User: I want to understand one exposed surface of a right-handed beta helix domain-containing protein from Acetobacter fabarum, the part that a small designed protein is meant to cover.
The target sequence is: MTLIGEKSGNGFNIILGGAAELTGSDVSNFGIGVNVNGGNAMLDNLISHENTGDGIVADGGRISGSNVSAQHNGGFGIHALHNGNVTIFKSLTKIFANKAGNAASDTSGEKNGFHHEASSVFID
The starting binder, 68 residues long, is: MKYILRYKDRETGEDKEITLPRPPSNRPGDAFNISAGILYPDSSGELRAIKRVRIYEEDDDTVIEILD

Predicted complex (target, then binder):
Amino acid sequence: MTLIGEKSGNGFNIILGGAAELTGSDVSNFGIGVNVNGGNAMLDNLISHENTGDGIVADGGRISGSNVSAQHNGGFGIHALHNGNVTIFKSLTKIFANKAGNAASDTSGEKNGFHHEASSVFID
Amino acid sequence: MKYILRYKDRETGEDKEITLPRPPSNRPGDAFNISAGILYPDSSGELRAIKRVRIYEEDDDTVIEILD
């Protein structure tokens, strides 16, 4: 599926406990390509690119998946904040050329302890 | 290209589908909104939540399958 925005808003907006499994999407020209705010998303074969802001955001939400790309975004490629979590596989070479950086998280977690206040991004 | 909502009839358990006029969104500028607050009337007029879904492509059509 191909979603092309008008330089603002969200391609996919998963919020308020929403849960979606997304397969085979190409998302561009939004403010944020994929926004998960207090929801849950599984992404498979997805590219978020050339958005004016971040490509993919976990804002207190959880994102998992494989073969995920974030490229040429005006903000970060992958951004986790407010205890957001991103864990994606088969994606390491597919996150590049994002203006603010390829990945960011607002982490403040304890190193050897259990911590619920930290955001994380794992890309393999 | 079409947007197809797939669901199970709550009384019969039969698989049903309807064609949506547009992607499910209640916010200007958003293409897809997935939350408990997005309701769509099915073919019987019953409101269905687009809250827990699988979204994929089938023969150039986009399918939104309700999982509950």
């Amino acid at each position: 599926m191909t979603l092309i925005g008008e330089k603002s808003g969200n391609g996919f907006n998963i919020i308020l406990g929403g849960a979606a499994e997304l397969t085979g999407s190409d998302v561009s020209n939004f403010g944020i390509g994929v926004n998960v705010n207090g929801g849950n998303a599984m992404l498979d074969n997805l590219i978020s690119h050339e958005n004016t802001g971040d490509g993919i955001v976990a804002d207190g939400g959880r994102i998992s998946g494989s073969n995920v790309s974030a490229q040429h975004n005006g903000g970060f490629g992958i951004h986790a904040l407010h205890n957001g979590n991103v864990t994606i596989f088969k994606s390491l070479t597919k996150i590049f050329a994002n203006k603010a950086g390829n990945a960011a998280s607002d982490t403040s977690g304890e190193k050897n302890g259990f911590h619920h206040e930290a955001s994380s991004v794992f890309i393999d | 290209m079409k947007y197809i909502l797939r669901y199970k009839d709550r009384e019969t358990g039969e698989d049903k589908e309807i064609t949506l006029p547009r992607p499910p969104s209640n916010r200007p500028g958003d293409a897809f909104n997935i939350s408990a607050g997005i309701l769509y009337p099915d073919s019987s007029g019953e409101l269905r939540a687009i809250k827990r879904v699988r979204i994929y492509e089938e023969d150039d059509d986009t399918v939104i399958e309700i999982l509950d």
What does the binder sit on?

Expert: It covers the first turns of the target: strand residues Met1 to Leu3, Phe12 to Ile15 and Ala19 to Thr23, plus the loops around Gly11 and Gly17. Two binder strands run along this surface. Phe32 and Ile34 pair backbone to backbone with target Gly11, Asn13 and Ile15, while Val53 and Ile55 do the same with target Ala19, Glu21 and Thr23. Between these anchors, binder Asp30 hydrogen-bonds to target Asn10 and Asn13, Ala31 sits near target Leu3, Gly11 and Phe30, and Arg54 forms a salt bridge with target Glu21. The structures and the outcomes alike are computed, judged from the predicted interface, and nothing here is measured.

User: Take the first mutant, I34V + S35N + K51R. What happens?

Expert: Ile34 lies against target Ile14, Gly18 and Ala20, Ser35 touches target Ile15, and Lys51 bonds through its backbone to target Ala19. The predicted effect of the three together is positive, so this mutant becomes the best design so far. Val34 and Arg51 keep their backbone bonds, and Asn35 still touches Ile15. Elsewhere, binder Tyr3 now rests on target Met1 and Glu57 hydrogen-bonds to that residue's backbone. Those new contacts may help, but nothing here separates the three mutations.

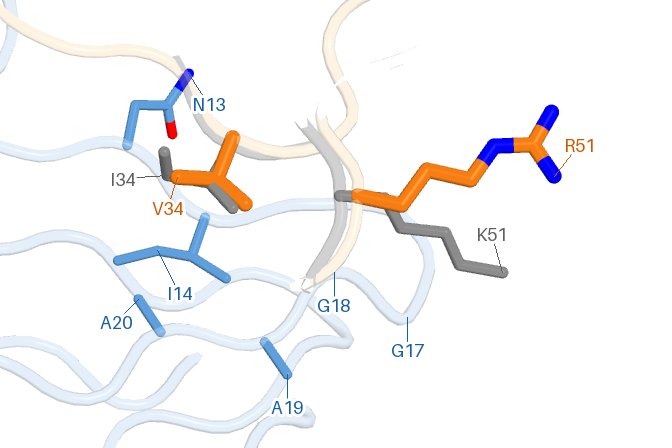
I34V and K51R beside target residues Asn13, Ile14 and Gly17 to Ala20, with old side chains in gray, new ones in orange and the target in blue. Only one of the repeated predictions is pictured each time, with dashes for its possible hydrogen bonds; some don't hold up in repeat predictions, and the text doesn't count them.

User: Next is P23I, in a binder loop. What does it change?

Expert: Pro23 makes only glancing contact with target Met1 and Leu3. With isoleucine there, the mutant is expected to be a stronger binder, and P23I is carried forward. Ile23 lies more fully against Met1, and binder Ile55 reaches Met1 too, while Asn33 gains a hydrogen bond to target Asn13. The likely reason is the fuller nonpolar contact with Met1.

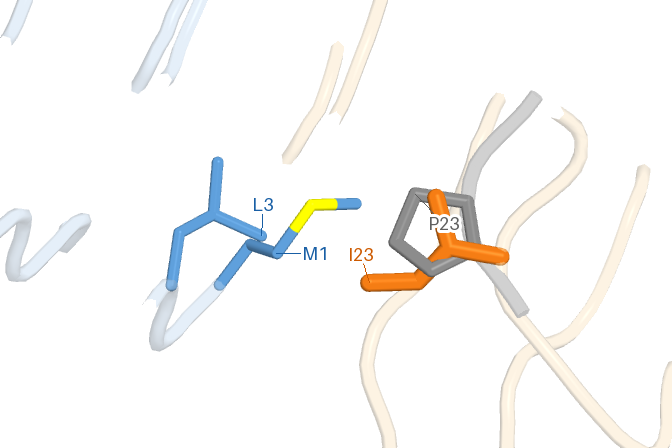
P23I next to target residues Met1 and Leu3.

User: What about N35V?

Expert: In the best design so far, the side chain of Asn35 hydrogen-bonds to the backbone of target Ile15 and Leu16 and rests on Gly18. The N35V mutant is predicted to destabilize the complex, so Asn35 stays. Val35 touches Leu16 but makes no hydrogen bond. A nonpolar side chain cannot replace that polar contact, which probably explains the loss.

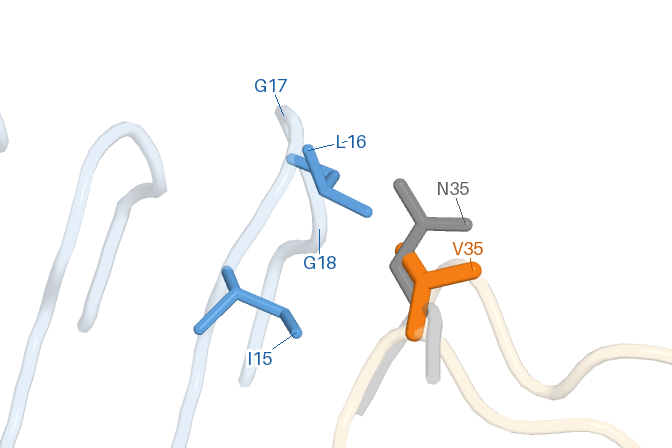
N35V by the target loop from Ile15 to Gly18.

User: And A31L, where the binder meets Phe30 of the target?

Expert: Ala31 is a small residue tucked near target Leu3, Gly11 and Phe30, with backbone bonds to Asn10 and Gly11. Leucine here gives a strongly negative predicted effect, and the mutant is dropped. The prediction no longer places the binder reliably, so there are no new contacts to read. The plausible culprit is size: leucine is much bulkier than alanine.

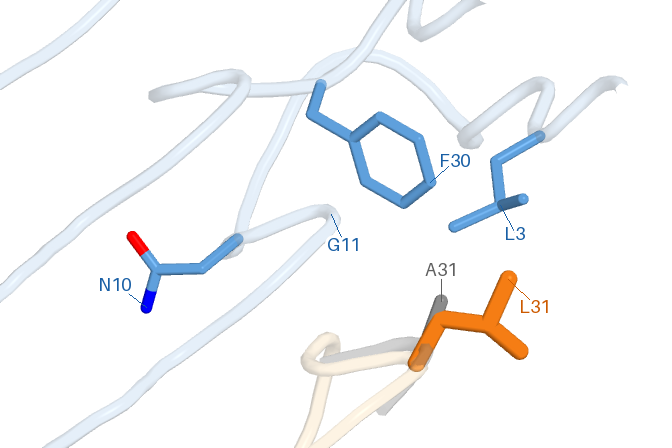
A31L among target residues Leu3, Asn10, Gly11 and Phe30.

User: Now a triple mutant, D30S + N33L + N35Y. How does it fare?

Expert: All three original side chains make hydrogen bonds: Asp30 to target Asn10 and Asn13, Asn33 to Asn13, and Asn35 to the backbone of Ile15 and Leu16. The mutant is expected to be a much weaker binder and is not kept. Ser30 retains a bond to Asn13 only, Leu33 rests on Asn13 and Ile15, and Tyr35 lies against Ile15 and Leu16. Losing several polar contacts at once is a reasonable explanation, though the share of each mutation is unknown.

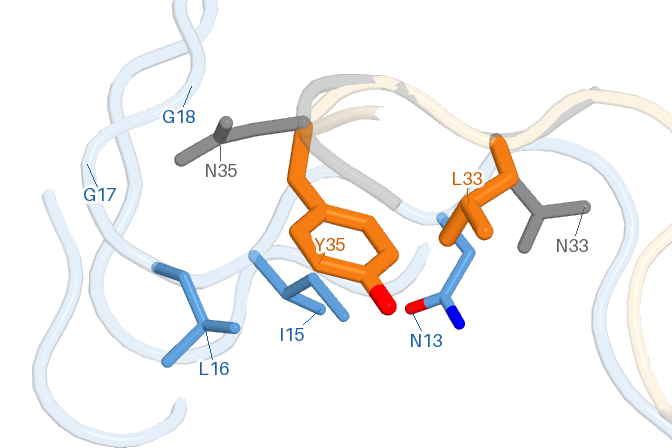
N33L and N35Y near target residues Asn13 and Ile15 to Gly18.

User: Would N35Q behave differently, since glutamine carries the same amide group?

Expert: The starting point is the same Asn35, bonded to the backbone of target Ile15 and Leu16 and resting on Gly18. For glutamine the predicted effect is strongly negative, and the best design so far is unchanged. Gln35 still touches Ile15 and Leu16, but the hydrogen bonds are gone. Its extra length probably puts the amide out of place, so polarity alone does not seem to be enough.

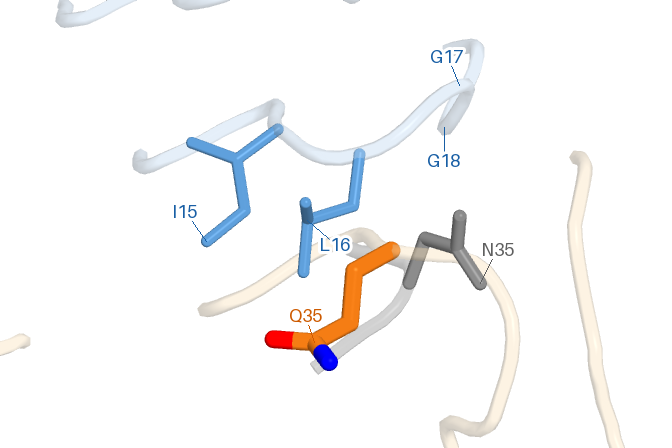
N35Q against the target loop from Ile15 to Gly18.

User: Consider A31E + V53K, one mutation on each side of the interface.

Expert: Ala31 sits by target Leu3, Gly11 and Phe30, while Val53 pairs with the backbone of Ala19 and Glu21 and rests on Ala20. This pair is predicted to destabilize the complex severely, and neither mutation is kept. The model gives no dependable placement for the mutant, so its contacts stay unknown. Both changes put a long, charged side chain where a small or nonpolar one was, which is a likely problem, but the two cannot be told apart.

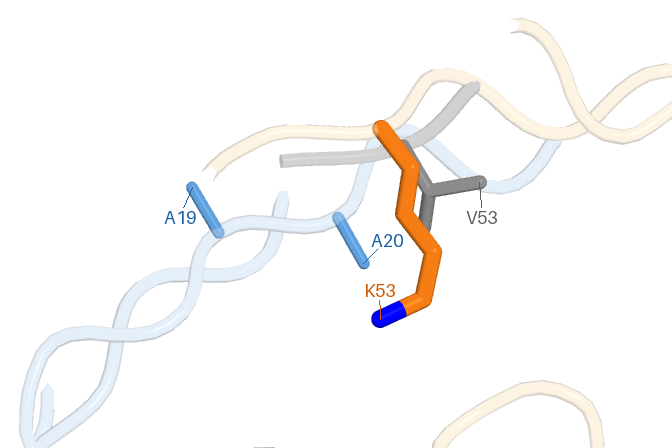
V53K beside target residues Ala19 and Ala20, with the mutant laid onto the earlier design's pose.

User: How about N35K + R54H?

Expert: Asn35 holds the backbone of target Ile15 and Leu16, and Arg54 forms its salt bridge with Glu21. The double mutant is expected to bind far more weakly, so both original residues remain. Lys35 touches Ile15 and Leu16 without a hydrogen bond. His54 still touches Glu21 and gains a hydrogen bond to Thr23, but the salt bridge is lost. Either loss could matter, and the pair doesn't say which does.

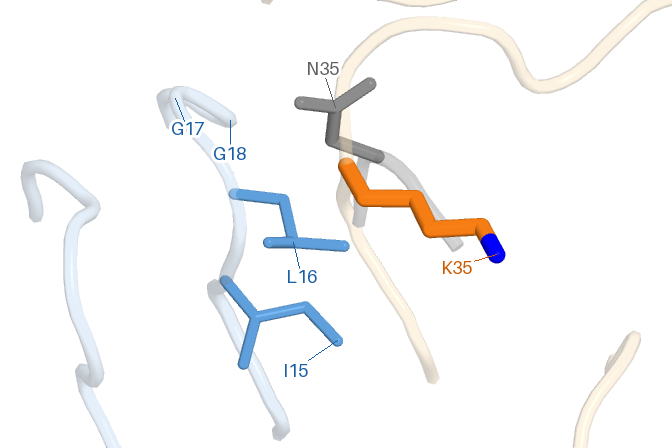
N35K near target residues Ile15 to Gly18.

User: Then V53D, on its own?

Expert: Val53 bonds backbone to backbone with target Ala19 and Glu21, and its side chain rests on Ala20. Aspartate in its place has a strongly negative predicted effect, and Val53 is retained. Again the binder has no trustworthy position in the model. The probable reason is a negative charge brought to a nonpolar spot, with target Glu21, also negative, close by.

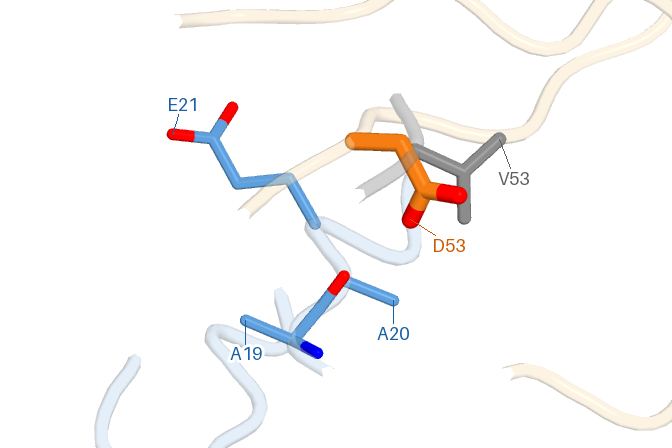
V53D next to target residues Ala19, Ala20 and Glu21.

User: What does Y56M do, further along the same strand?

Expert: Tyr56 is at the margin, just grazing target Thr23. The mutant is expected to be a weaker binder, by a plain but not drastic margin, and the best design so far keeps its tyrosine. Met56 grazes Thr23 in much the same way, so the contacts offer no explanation.

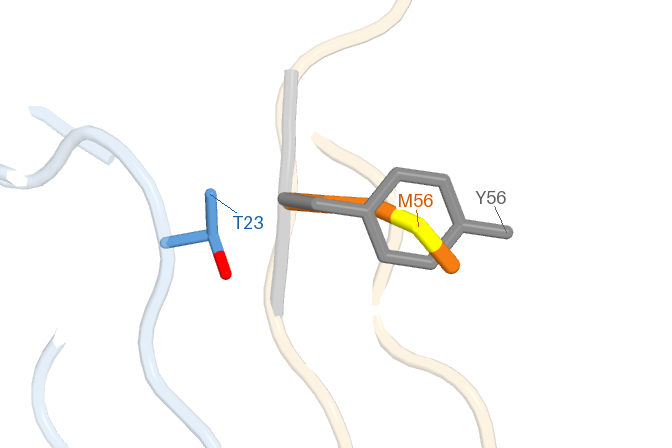
Y56M near target residue Thr23.

User: Next, R22K + I23T. What do these two do?

Expert: Arg22 has no lasting contact with the target, while Ile23 lies against target Met1. The predicted effect is positive, and both mutations are carried forward. Lys22 still stays clear of the target, and Thr23 keeps the contact with Met1. The bond from binder Asn33 to target Asn13 disappears, so the visible contacts do not account for the gain.

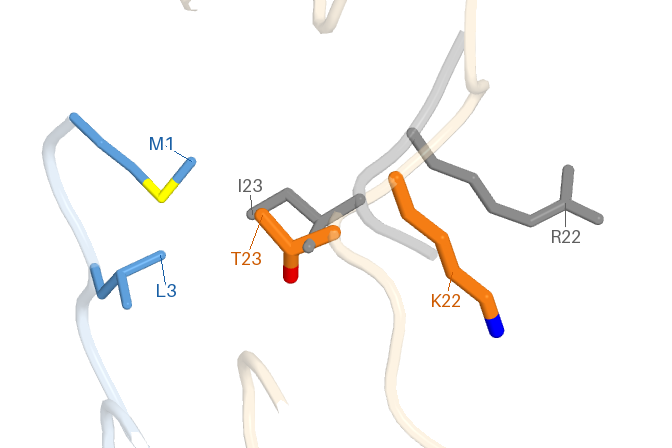
R22K and I23T near target residues Met1 and Leu3.

User: And I55K, in the middle of the second pairing strand?

Expert: Ile55 pairs with the backbone of target Glu21 and Thr23, and its side chain covers Leu22. Lysine is predicted to destabilize the complex by a large margin, so the isoleucine stays. No reliable arrangement of the mutant emerges, and its contacts can't be described. A charged side chain facing nonpolar Leu22 is the likely trouble.

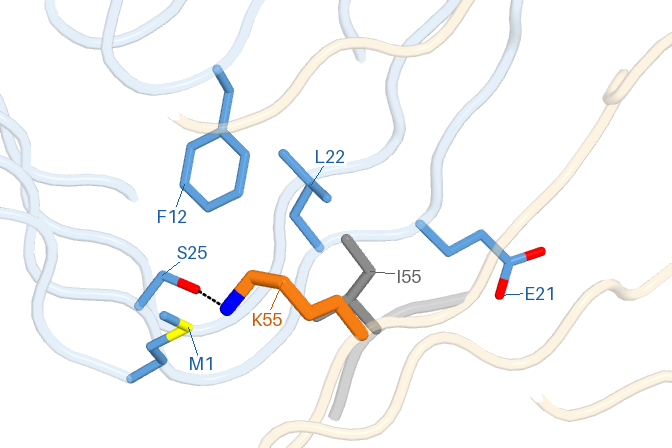
I55K among target residues Met1, Phe12, Glu21, Leu22 and Ser25.

User: What about D15I + T23P?

Expert: Asp15 is on a binder strand without lasting target contact, and Thr23 lies against target Met1. This mutant is expected to be a stronger binder and becomes the best design so far, with proline once more at position 23. Pro23 keeps the contact with Met1, Ile15 of the binder remains away from the target, and binder Arg27 now touches target Ile15. That added contact may contribute, but the two mutations cannot be given separate credit.

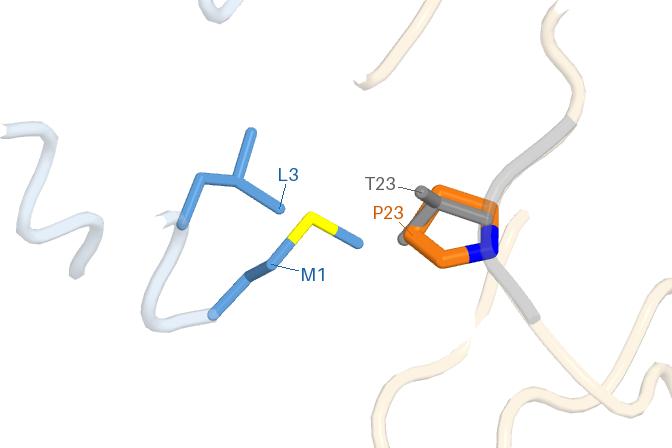
T23P near target residues Met1 and Leu3.

User: Try two tryptophans, R51W + E57W.

Expert: Arg51 bonds through its backbone to target Ala19, and the side chain of Glu57 hydrogen-bonds to the backbone of Met1. Together the tryptophans have a strongly negative predicted effect, and neither is adopted. Trp51 keeps its backbone bond, but Trp57 bonds to the backbone of Gly24 instead of Met1. Binder Ile55 gains contact with Met1, while Arg27 loses Ile15 and Asn35 loses Gly18. Two bulky aromatic rings may disturb the fit, though which one matters more is open.

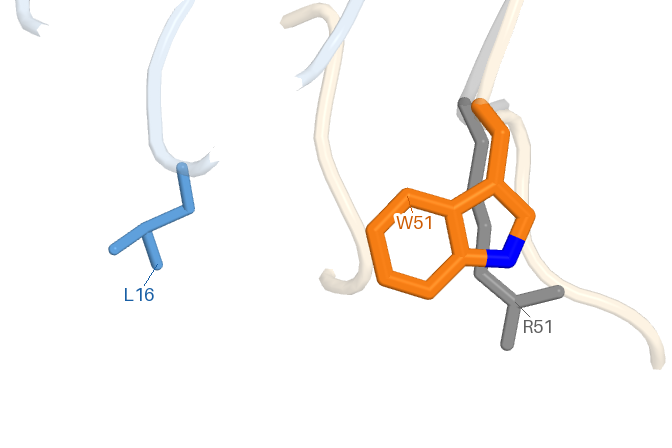
R51W near target residue Leu16.

User: How does Y3A + R54H turn out?

Expert: Tyr3 lies against target Met1, and Arg54 holds Glu21 in a salt bridge. The mutant is expected to be a much weaker binder, so both residues stay as they were. Its predicted position is too uncertain to read contacts from. Alanine is too small to cover Met1 as tyrosine does, and histidine is a poorer partner for Glu21 than arginine. Either could be the cause.

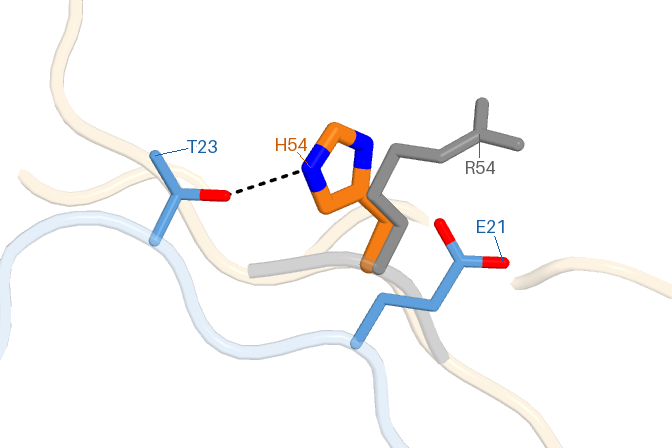
R54H beside target residues Glu21 and Thr23.

User: And V34I, on the first pairing strand?

Expert: Val34 makes backbone bonds with target Asn13 and Ile15 and rests on Ile14 and Gly18. The predicted effect is neutral, so the best design so far keeps valine. Ile34 preserves the backbone bonds and the contact with Ile14 but gives up Gly18. The two side chains are similar in shape and both nonpolar, which probably explains why they are nearly interchangeable here.

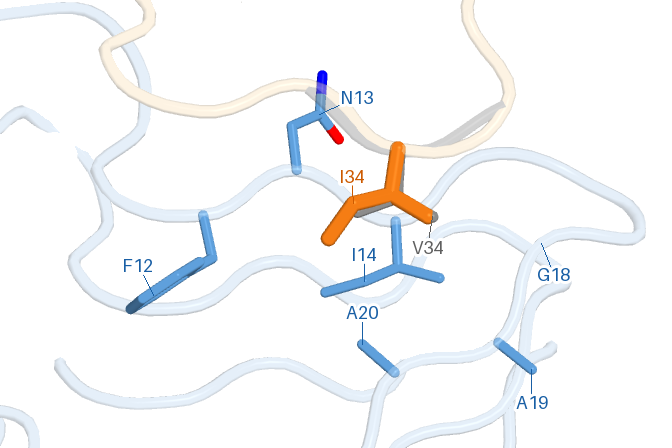
V34I near target residues Phe12 to Ile14 and Gly18 to Ala20.

User: What does T62N do, on the binder's last strand?

Expert: Thr62 rests against target Met1. With asparagine, the complex is predicted to be more stable, and T62N is carried forward. Asn62 keeps the contact, and binder Ile55 and Ile64 now touch Met1 as well. The better coverage of Met1 is a plausible reason, although why asparagine brings it about isn't clear from the contacts.

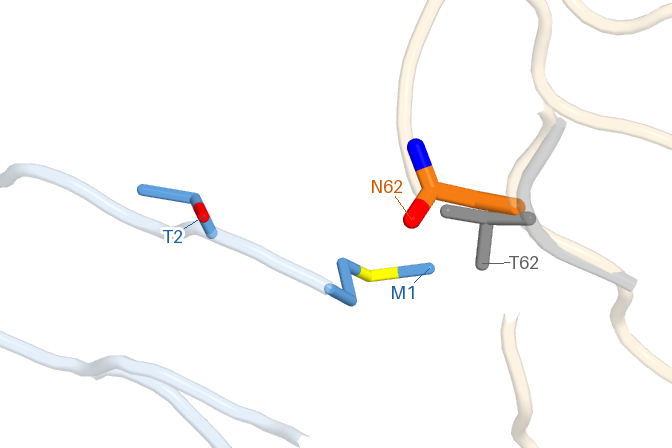
T62N beside target residues Met1 and Thr2.

User: Now G29Q + A31V + N35S, all at once.

Expert: Gly29 grazes target Ser8, Gly9, Asn10 and Phe30. Ala31 sits by Leu3, Gly11 and Phe30, and Asn35 bonds to the backbone of Leu16 while resting on Gly18. The triple mutant is predicted to destabilize the complex strongly and is set aside. Gln29 gains a backbone bond with Asn10, but Val31 loses its backbone bond with Gly11, and Ser35 touches only Ile15. Contacts from binder Pro23 to Met1, Arg27 to Ile15 and Arg52 to Ala19 also vanish. Added bulk at 29 and 31 may shift the binder, but the three effects can't be separated.

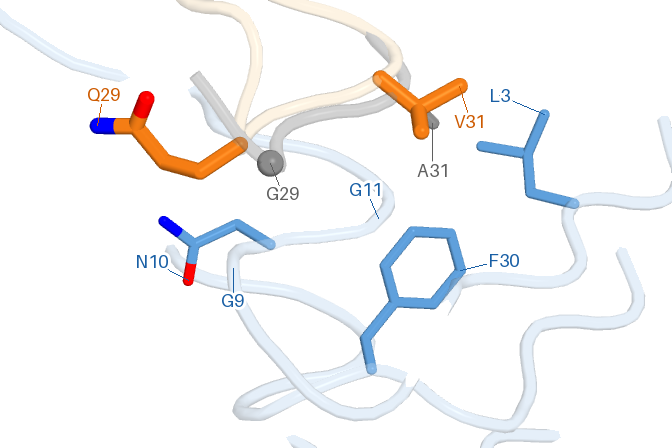
G29Q and A31V around target residues Leu3, Gly9 to Gly11 and Phe30.

User: And D30S by itself?

Expert: Asp30 hydrogen-bonds to the backbone of target Asn10 and to the side chains of Asn10 and Asn13. Serine alone has a strongly negative predicted effect, so Asp30 stays. Ser30 keeps the bond to the backbone of Asn10 but loses both side-chain bonds. Binder Asn33 picks up a bond to Asn13, while Glu57 lets go of Met1. The shorter, uncharged serine probably cannot do all that aspartate does.

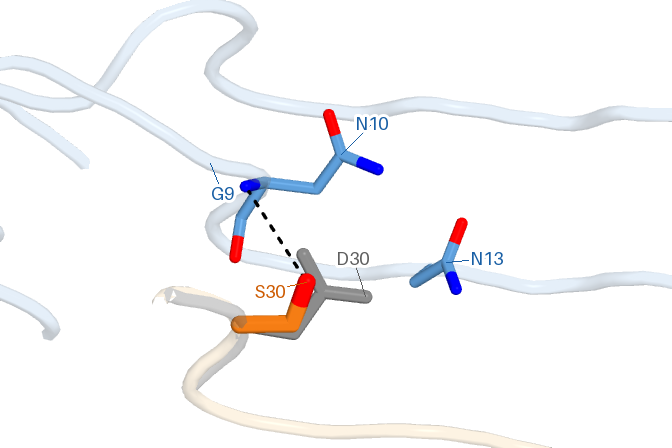
D30S near target residues Gly9, Asn10 and Asn13.

User: Which design comes out best overall, and how does it differ from the start?

Expert: The best is the T62N mutant, which differs from the start by D15I, R22K, I34V, S35N, K51R and T62N, with position 23 back to proline. It is predicted to be a far stronger binder than the starting design.
The final binder sequence is: MKYILRYKDRETGEIKEITLPKPPSNRPGDAFNVNAGILYPDSSGELRAIRRVRIYEEDDDNVIEILD

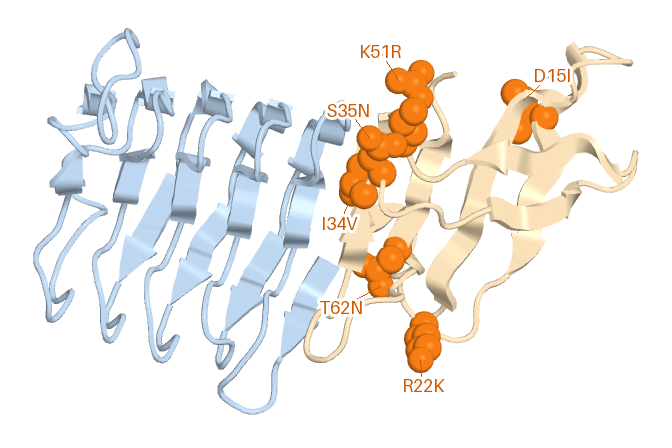
The whole final complex, with the target in pale blue, the binder in pale orange and the changed side chains as orange spheres.

User: So what does this target want from a binder?

Expert: The predictions favor two strands that pair with the target's backbone, with side chains matched closely to what lies beneath. Binder positions 53 and 55 carry one strand and call for nonpolar residues such as valine and isoleucine. Aspartate at 53 and lysine at 55 are each strongly unfavorable alone. On the other strand, position 34 accepts valine or isoleucine about equally.

The connecting loop is exacting. Position 31 favors alanine: leucine alone fares badly, and the larger valine and glutamate appear only in failing combinations. Position 30 favors aspartate, which reaches both Asn10 and Asn13 of the target. Position 35 favors asparagine, whose side chain bonds to the target's backbone. Valine and even glutamine do worse there, while serine, lysine and tyrosine were tried only alongside other changes.

Target Met1 rewards coverage, from binder residues 3, 23, 55, 62 and 64. Position 23 tolerates proline, isoleucine or threonine, each keeping that contact, and asparagine is favored over threonine at 62. Arginine at 54 suits target Glu21, but histidine was never tested there alone. Tryptophan at 51 and 57 is best avoided as a pair, and tyrosine is favored over methionine at 56 for reasons the contacts don't show. Above all, the predictions advise against bulk beside Gly11 and Phe30 of the target, and against charge over Ala20 and Leu22.